Design review of a minibinder for a Peniophora DRBM domain-containing protein

The target is a DRBM domain-containing protein from an unclassified Peniophora, possibly just one domain of it. Its sequence is: MSEQVPKFSDSIDYIVRLHNYLSRIKQVDKFEWVCSVSGAANNHIHTAQAKLNGEVIAIGTGSARNVAKRLAAYDALSKLEPGQLV

The site spans helices, strands and nearby loops. The starting binder has 91 residues: SSETEEMIIRASATMLIRMAAAAGEKEIKKVLKKLSKNKLKKLIKYFKRRIKMLNQMAKQSKSKKEKRDLKQTARIVRMALKFLEKYLKSQ

This is the structural model for those sequences.
Amino acid sequence: MSEQVPKFSDSIDYIVRLHNYLSRIKQVDKFEWVCSVSGAANNHIHTAQAKLNGEVIAIGTGSARNVAKRLAAYDALSKLEPGQLV
Amino acid sequence: SSETEEMIIRASATMLIRMAAAAGEKEIKKVLKKLSKNKLKKLIKYFKRRIKMLNQMAKQSKSKKEKRDLKQTARIVRMALKFLEKYLKSQ
């Protein structure tokens, strides 16, 4: 419970930043996105799971796949690089 | 562990957001009745943080499509939050 209000830099692409981090620690080949869609036909909710070496390390949801992935990437980075997402 | 508890909260939040998008207040109430007051408070805090993050992302986005998707996501999370808050007030 360290962050009360999320703070973003307008220059941050969290999906790219997560990929760059995984590349630095040589784990990109062990990482995958597992995405799904649910909800009514005209009101879909996307879920994106960030999986590293078979384990889910973050989950995001959103009205679009990239929103779900961005949220999951942010959560994954906050755990993997704490303090870097000021 | 605190890591396991955090993932349980995130899974519960995911389910409630999906229900808010697909189902009405009556179905969400059935799930809320099964949750402890402590878990409900944690979910409210999580949803409030998520809404602030989504609004900030939308303000910073340079893509019209991404901004629209972020705002729509925030609306759905706010619907789930409103159901939680209304339920707690009625208790």

Binder helix 1 lies mainly along the strands, at target I45, I59 and T61. Helix 3 covers target L71 and Y74, and helix 4 meets target S63, V67 and R70. Residues not marked as the target's belong to the binder. All structures and outcomes here are computed predictions, untested by experiment.

The first design, A21M/R50F, is predicted to be a far poorer binder than the start. A21 in helix 1 originally sits against target I45, while R50 in helix 3 touches target L71 and forms a salt bridge with target D75. The variant has no reliable placement. Crowding by methionine or loss of the charge pair could be responsible.

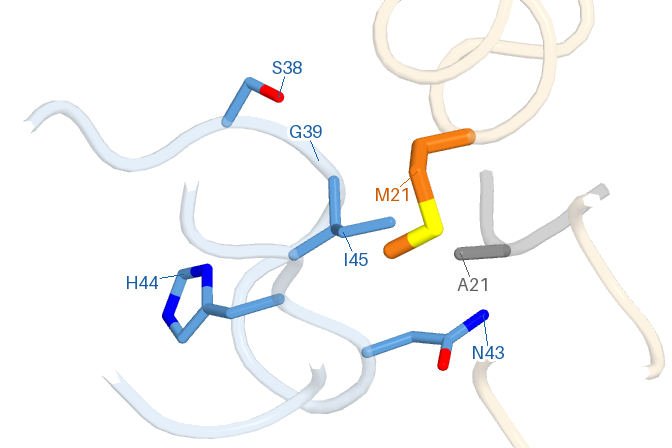
A21M, with the old side chain gray, the new one orange, and target S38, G39, N43, H44 and I45 blue. Dashes in these pictures mark polar contacts in a single prediction; the text goes by what most predictions agree on, which may be fewer bonds.

The L54M/E66Q change seems to hurt predicted binding badly. L54 in helix 3 rests on target L71, and E66 in helix 4 pairs with target R70. One replacement adds flexibility and the other removes a charge, but without a dependable pose their effects cannot be traced.

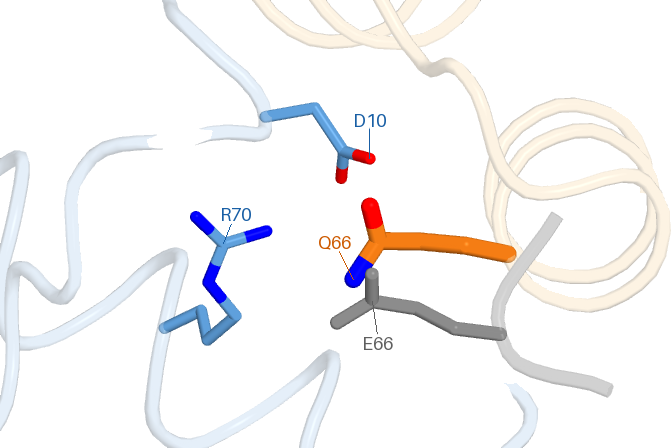
E66Q beside target D10 and R70.

If T14A is made, modelled binding is likely to be poorer. T14 in helix 1 lies against target T61, which alanine only grazes. R18 also loses its hydrogen bond to target S38, and I76 its contact with target I45, suggesting that threonine's bulk helps seat the binder on the strands.

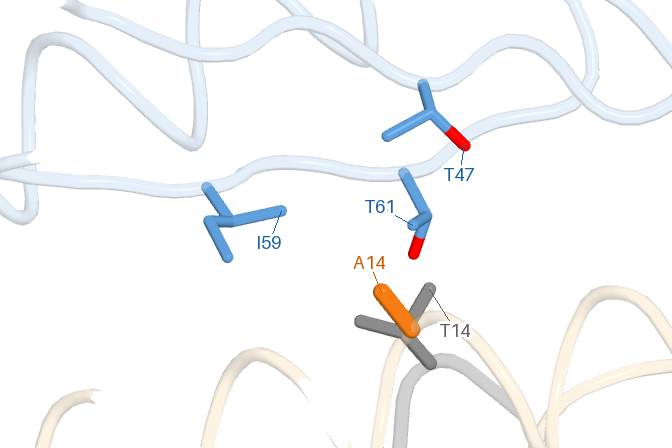
T14A with target T47, I59 and T61.

Against the running best, still the start, I17V likely ties on predicted binding. Both side chains reach from helix 1 to target I45, so isoleucine's extra carbon appears dispensable. The replacement is not kept.

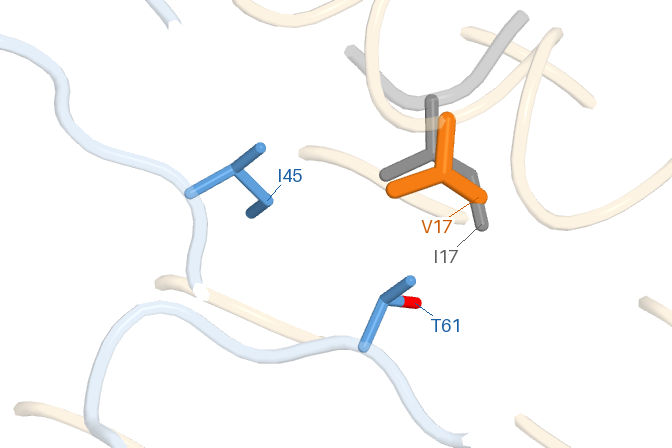
I17V near target I45 and T61.

With L54G, the binder is expected to bind much less tightly. Glycine removes the side chain that meets target L71, and no convincing complex emerges. Lost hydrophobic packing and a loosened helix 3 are both plausible causes.

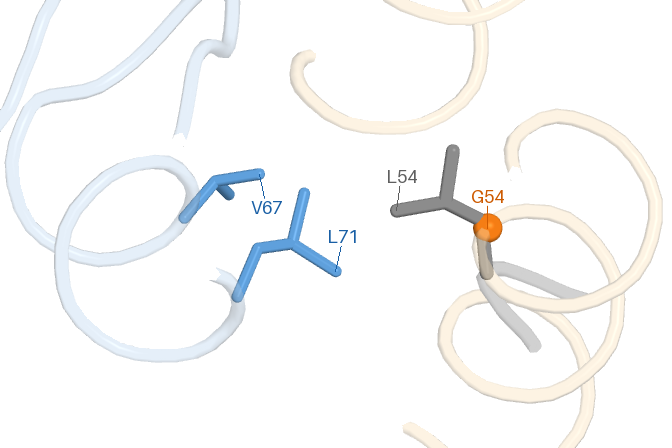
L54G facing target V67 and L71.

Against the running best, E66L/Q72K is predicted to make a far better binder. In helix 4, L66 trades a salt bridge with target R70 for packing against that residue, while K72 touches target S63 as glutamine did. Leucine may suit the nonpolar stem of arginine, and the added net positive charge may suit nearby acidic groups such as target D10. Neither replacement can be credited alone, and both carry forward.

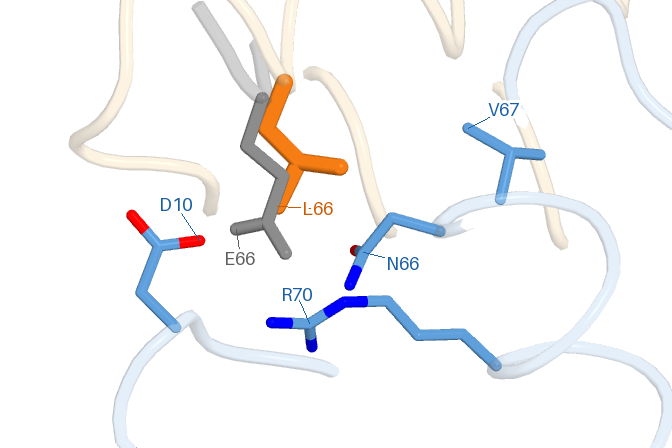
E66L among target D10, N66, V67 and R70.

The L70Q change seems to do great harm to computed binding. L70 in helix 4 covers target V67, and with glutamine the binder cannot be placed reliably. A polar amide is probably a poor match for valine, whose side chain offers no hydrogen bond.

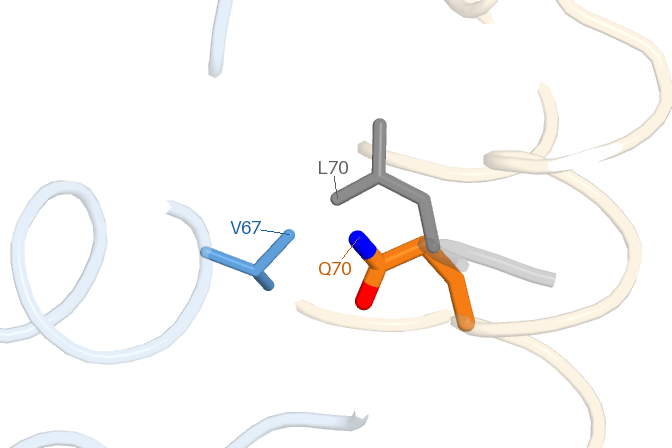
L70Q opposite target V67.

If M53I/K72E is made, binding is expected to be far poorer. M53 in helix 3 reaches target L71 and Y74, and K72 meets target S63; the variant's pose is uncertain. Isoleucine branches near the backbone and may lack methionine's reach, while glutamate reverses a charge. Either could matter.

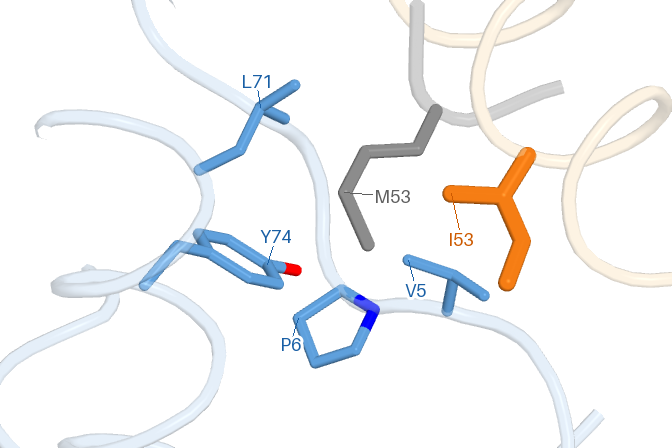
M53I with target V5, P6, L71 and Y74.

Against the running best, Q56R/K62E likely loses heavily on predicted binding. Position 56 in helix 3 goes from brushing target F8 to brushing target V5. In the following loop, E62 keeps the backbone hydrogen bond to target D10 but loses lysine's packing there, and may repel that aspartate. Contacts from R50 and M53 to target L71, and from L66 to target R70, also disappear, although helix 1 gains some.

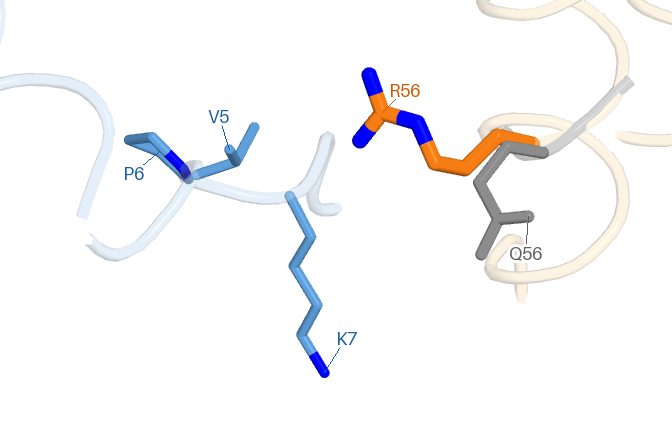
Q56R near target V5, P6 and K7, with the old binder laid onto the new pose.

With I17L/R49Y, the binder is expected to bind far less tightly. L17 settles against target T61, which I17 only skims in the running best, and T14 adds contacts with target T47 and I59. Position 49 in helix 3 has no consistent target contact before or after. The contacts do not explain the loss.

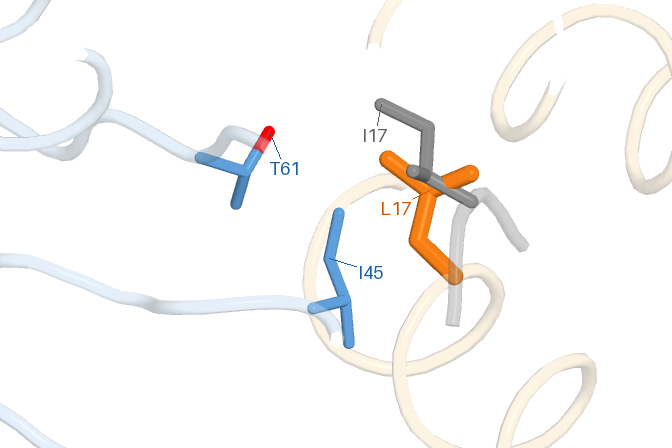
I17L beside target I45 and T61.

Against the running best, L66Q/K72I is predicted to leave a much poorer binder. Q66 gives up target R70 for target F8 and D10, hydrogen bonding to the former's backbone, while I72 still touches target S63. The pose shifts, and despite new contacts elsewhere, M7, T14 and R18 lose their packing on target I59, T61 and I45, respectively. That displacement may outweigh the new bond.

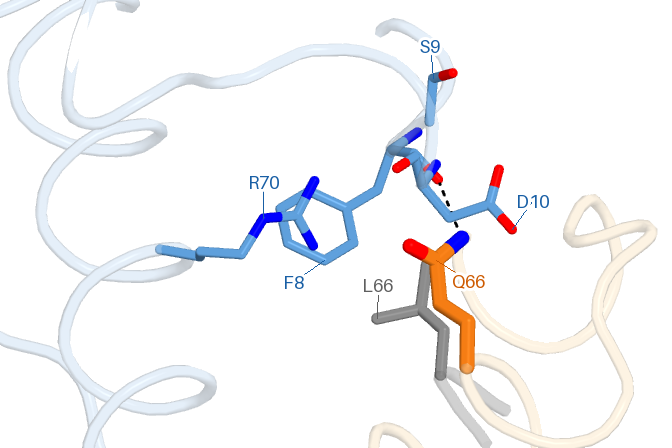
L66Q with target F8, S9, D10 and R70, the old binder overlaid on the new pose.

The S61N change seems to hurt modelled binding. Loop residue S61 hydrogen bonds to target D10, whereas asparagine bonds to the backbone of target F8 and D10. Helix 1 gains contacts, but R50 and M53 come away from target L71, and M53 from target Y74. Fitting the larger side chain may cost helix 3 some packing.

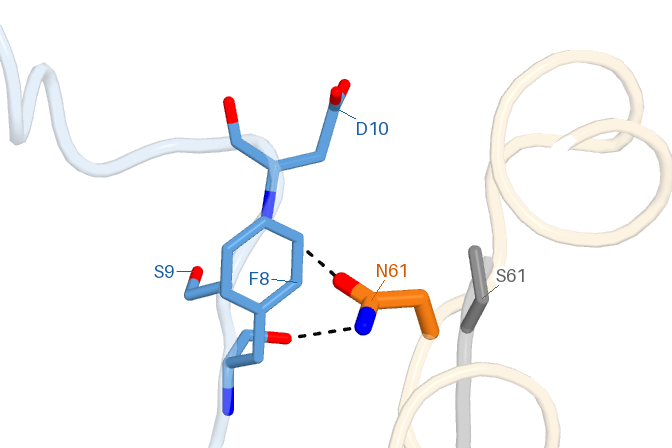
S61N near target F8, S9 and D10, with the old binder laid onto the new pose.

If K39R is made, predicted binding is likely to be better. Neither residue at this helix 3 position touches the target consistently, so the contacts offer no explanation, although an effect on the binder's own fold is possible. K39R joins E66L/Q72K in the running best.

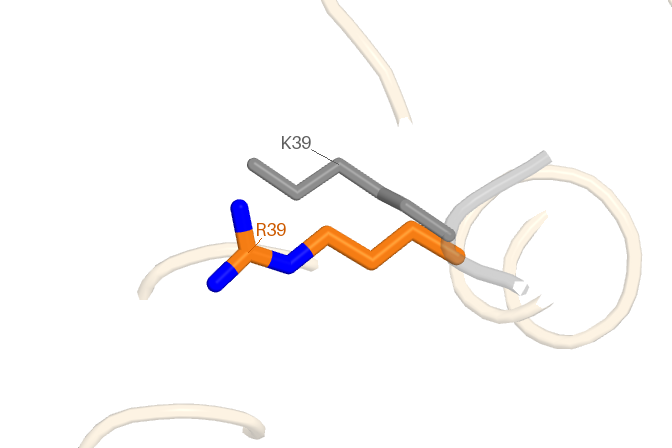
K39R, with no target residue close enough to draw.

Against this running best, R10K/T73S likely loses by a wide margin on computed binding. R10 in helix 1 forms a salt bridge with target D75. T73 in helix 4 fits against target G62 and V67 and hydrogen bonds to target S63. The replacements keep the charge and the hydroxyl, yet yield no trustworthy pose, so side-chain shape probably matters at one position or both.

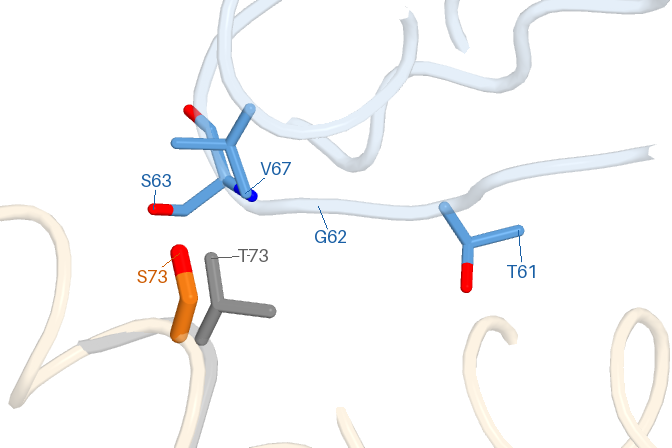
T73S with target T61, G62, S63 and V67, the variant laid onto the earlier design's pose.

With R18Y/L70T, the binder is expected to bind less tightly. R18 in helix 1 hydrogen bonds to target S36, S38 and T47; tyrosine keeps only the last bond, along with packing on target S38 and I45. The shorter T70 scarcely reaches target V67. Either loss could contribute.

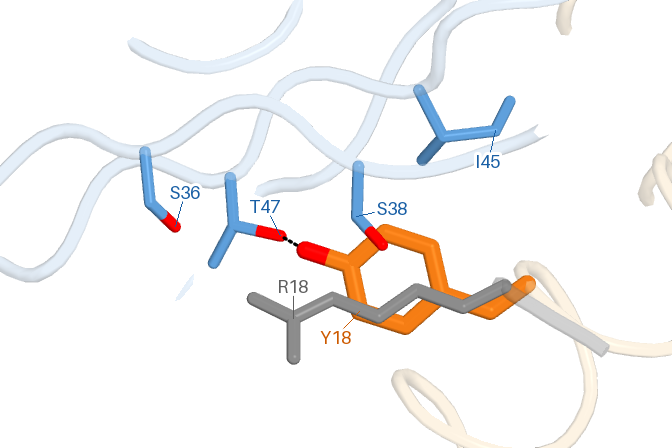
R18Y over target S36, S38, I45 and T47.

Against the running best, R10K/R18I is predicted to leave binding about unchanged, and it is not kept. K10 loses the salt bridge to target D75, and I18 retains packing on target S38 and I45 without arginine's hydrogen bonds. Those polar contacts thus appear dispensable, unless the replacements offset each other. This casts suspicion on T73S and L70T in the preceding designs, though neither is tested alone.

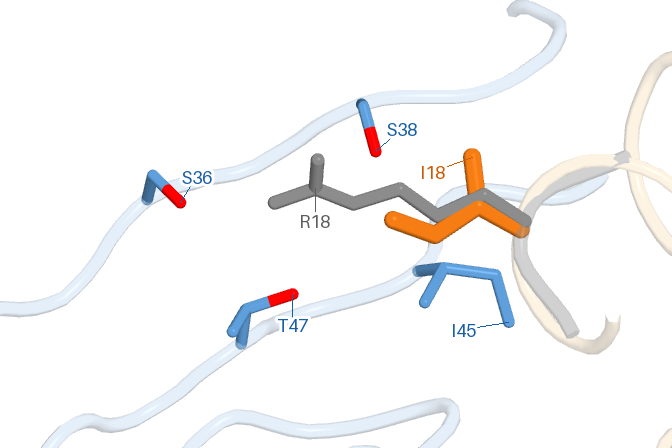
R18I over target S36, S38, I45 and T47.

The best design overall is K39R/E66L/Q72K, predicted to bind far better than the start through a confidently modelled interface. Its sequence is: SSETEEMIIRASATMLIRMAAAAGEKEIKKVLKKLSKNRLKKLIKYFKRRIKMLNQMAKQSKSKKLKRDLKKTARIVRMALKFLEKYLKSQ

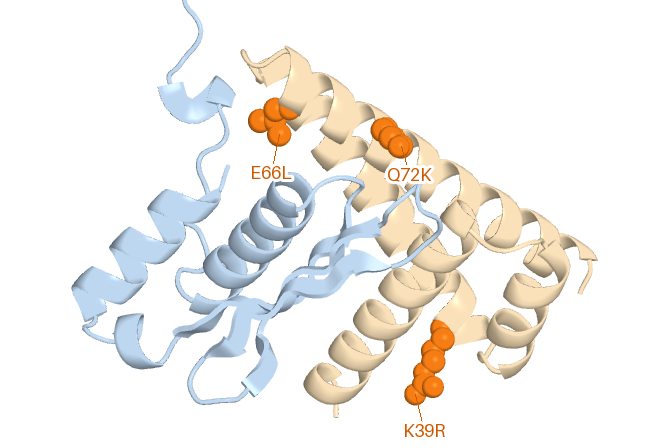
The final complex, with the target pale blue, the binder pale orange, and the K39R/E66L/Q72K side chains as orange spheres.

The predictions favor a binder that covers the target's helical face with nonpolar side chains: L54 on target L71, L70 on target V67, M53 on target Y74, and L66 against target R70, the last in combination with K72 beside target S63. They favor threonine at 14 against target T61, and probably at 73, where it both packs and hydrogen bonds. Serine is preferred to asparagine at 61, and arginine to lysine at 39, away from the interface. Near target I45, packing seems to matter more than exact identity, since valine at 17 is tolerated, as is isoleucine at 18 alongside R10K.

The predictions disfavor stripping back the side chain at 14 or 54 and making 70 polar. On the less certain evidence of paired replacements, they also argue against glutamate at 62 or 72 and glutamine at 66. New contacts that come at the expense of existing packing are not expected to strengthen binding.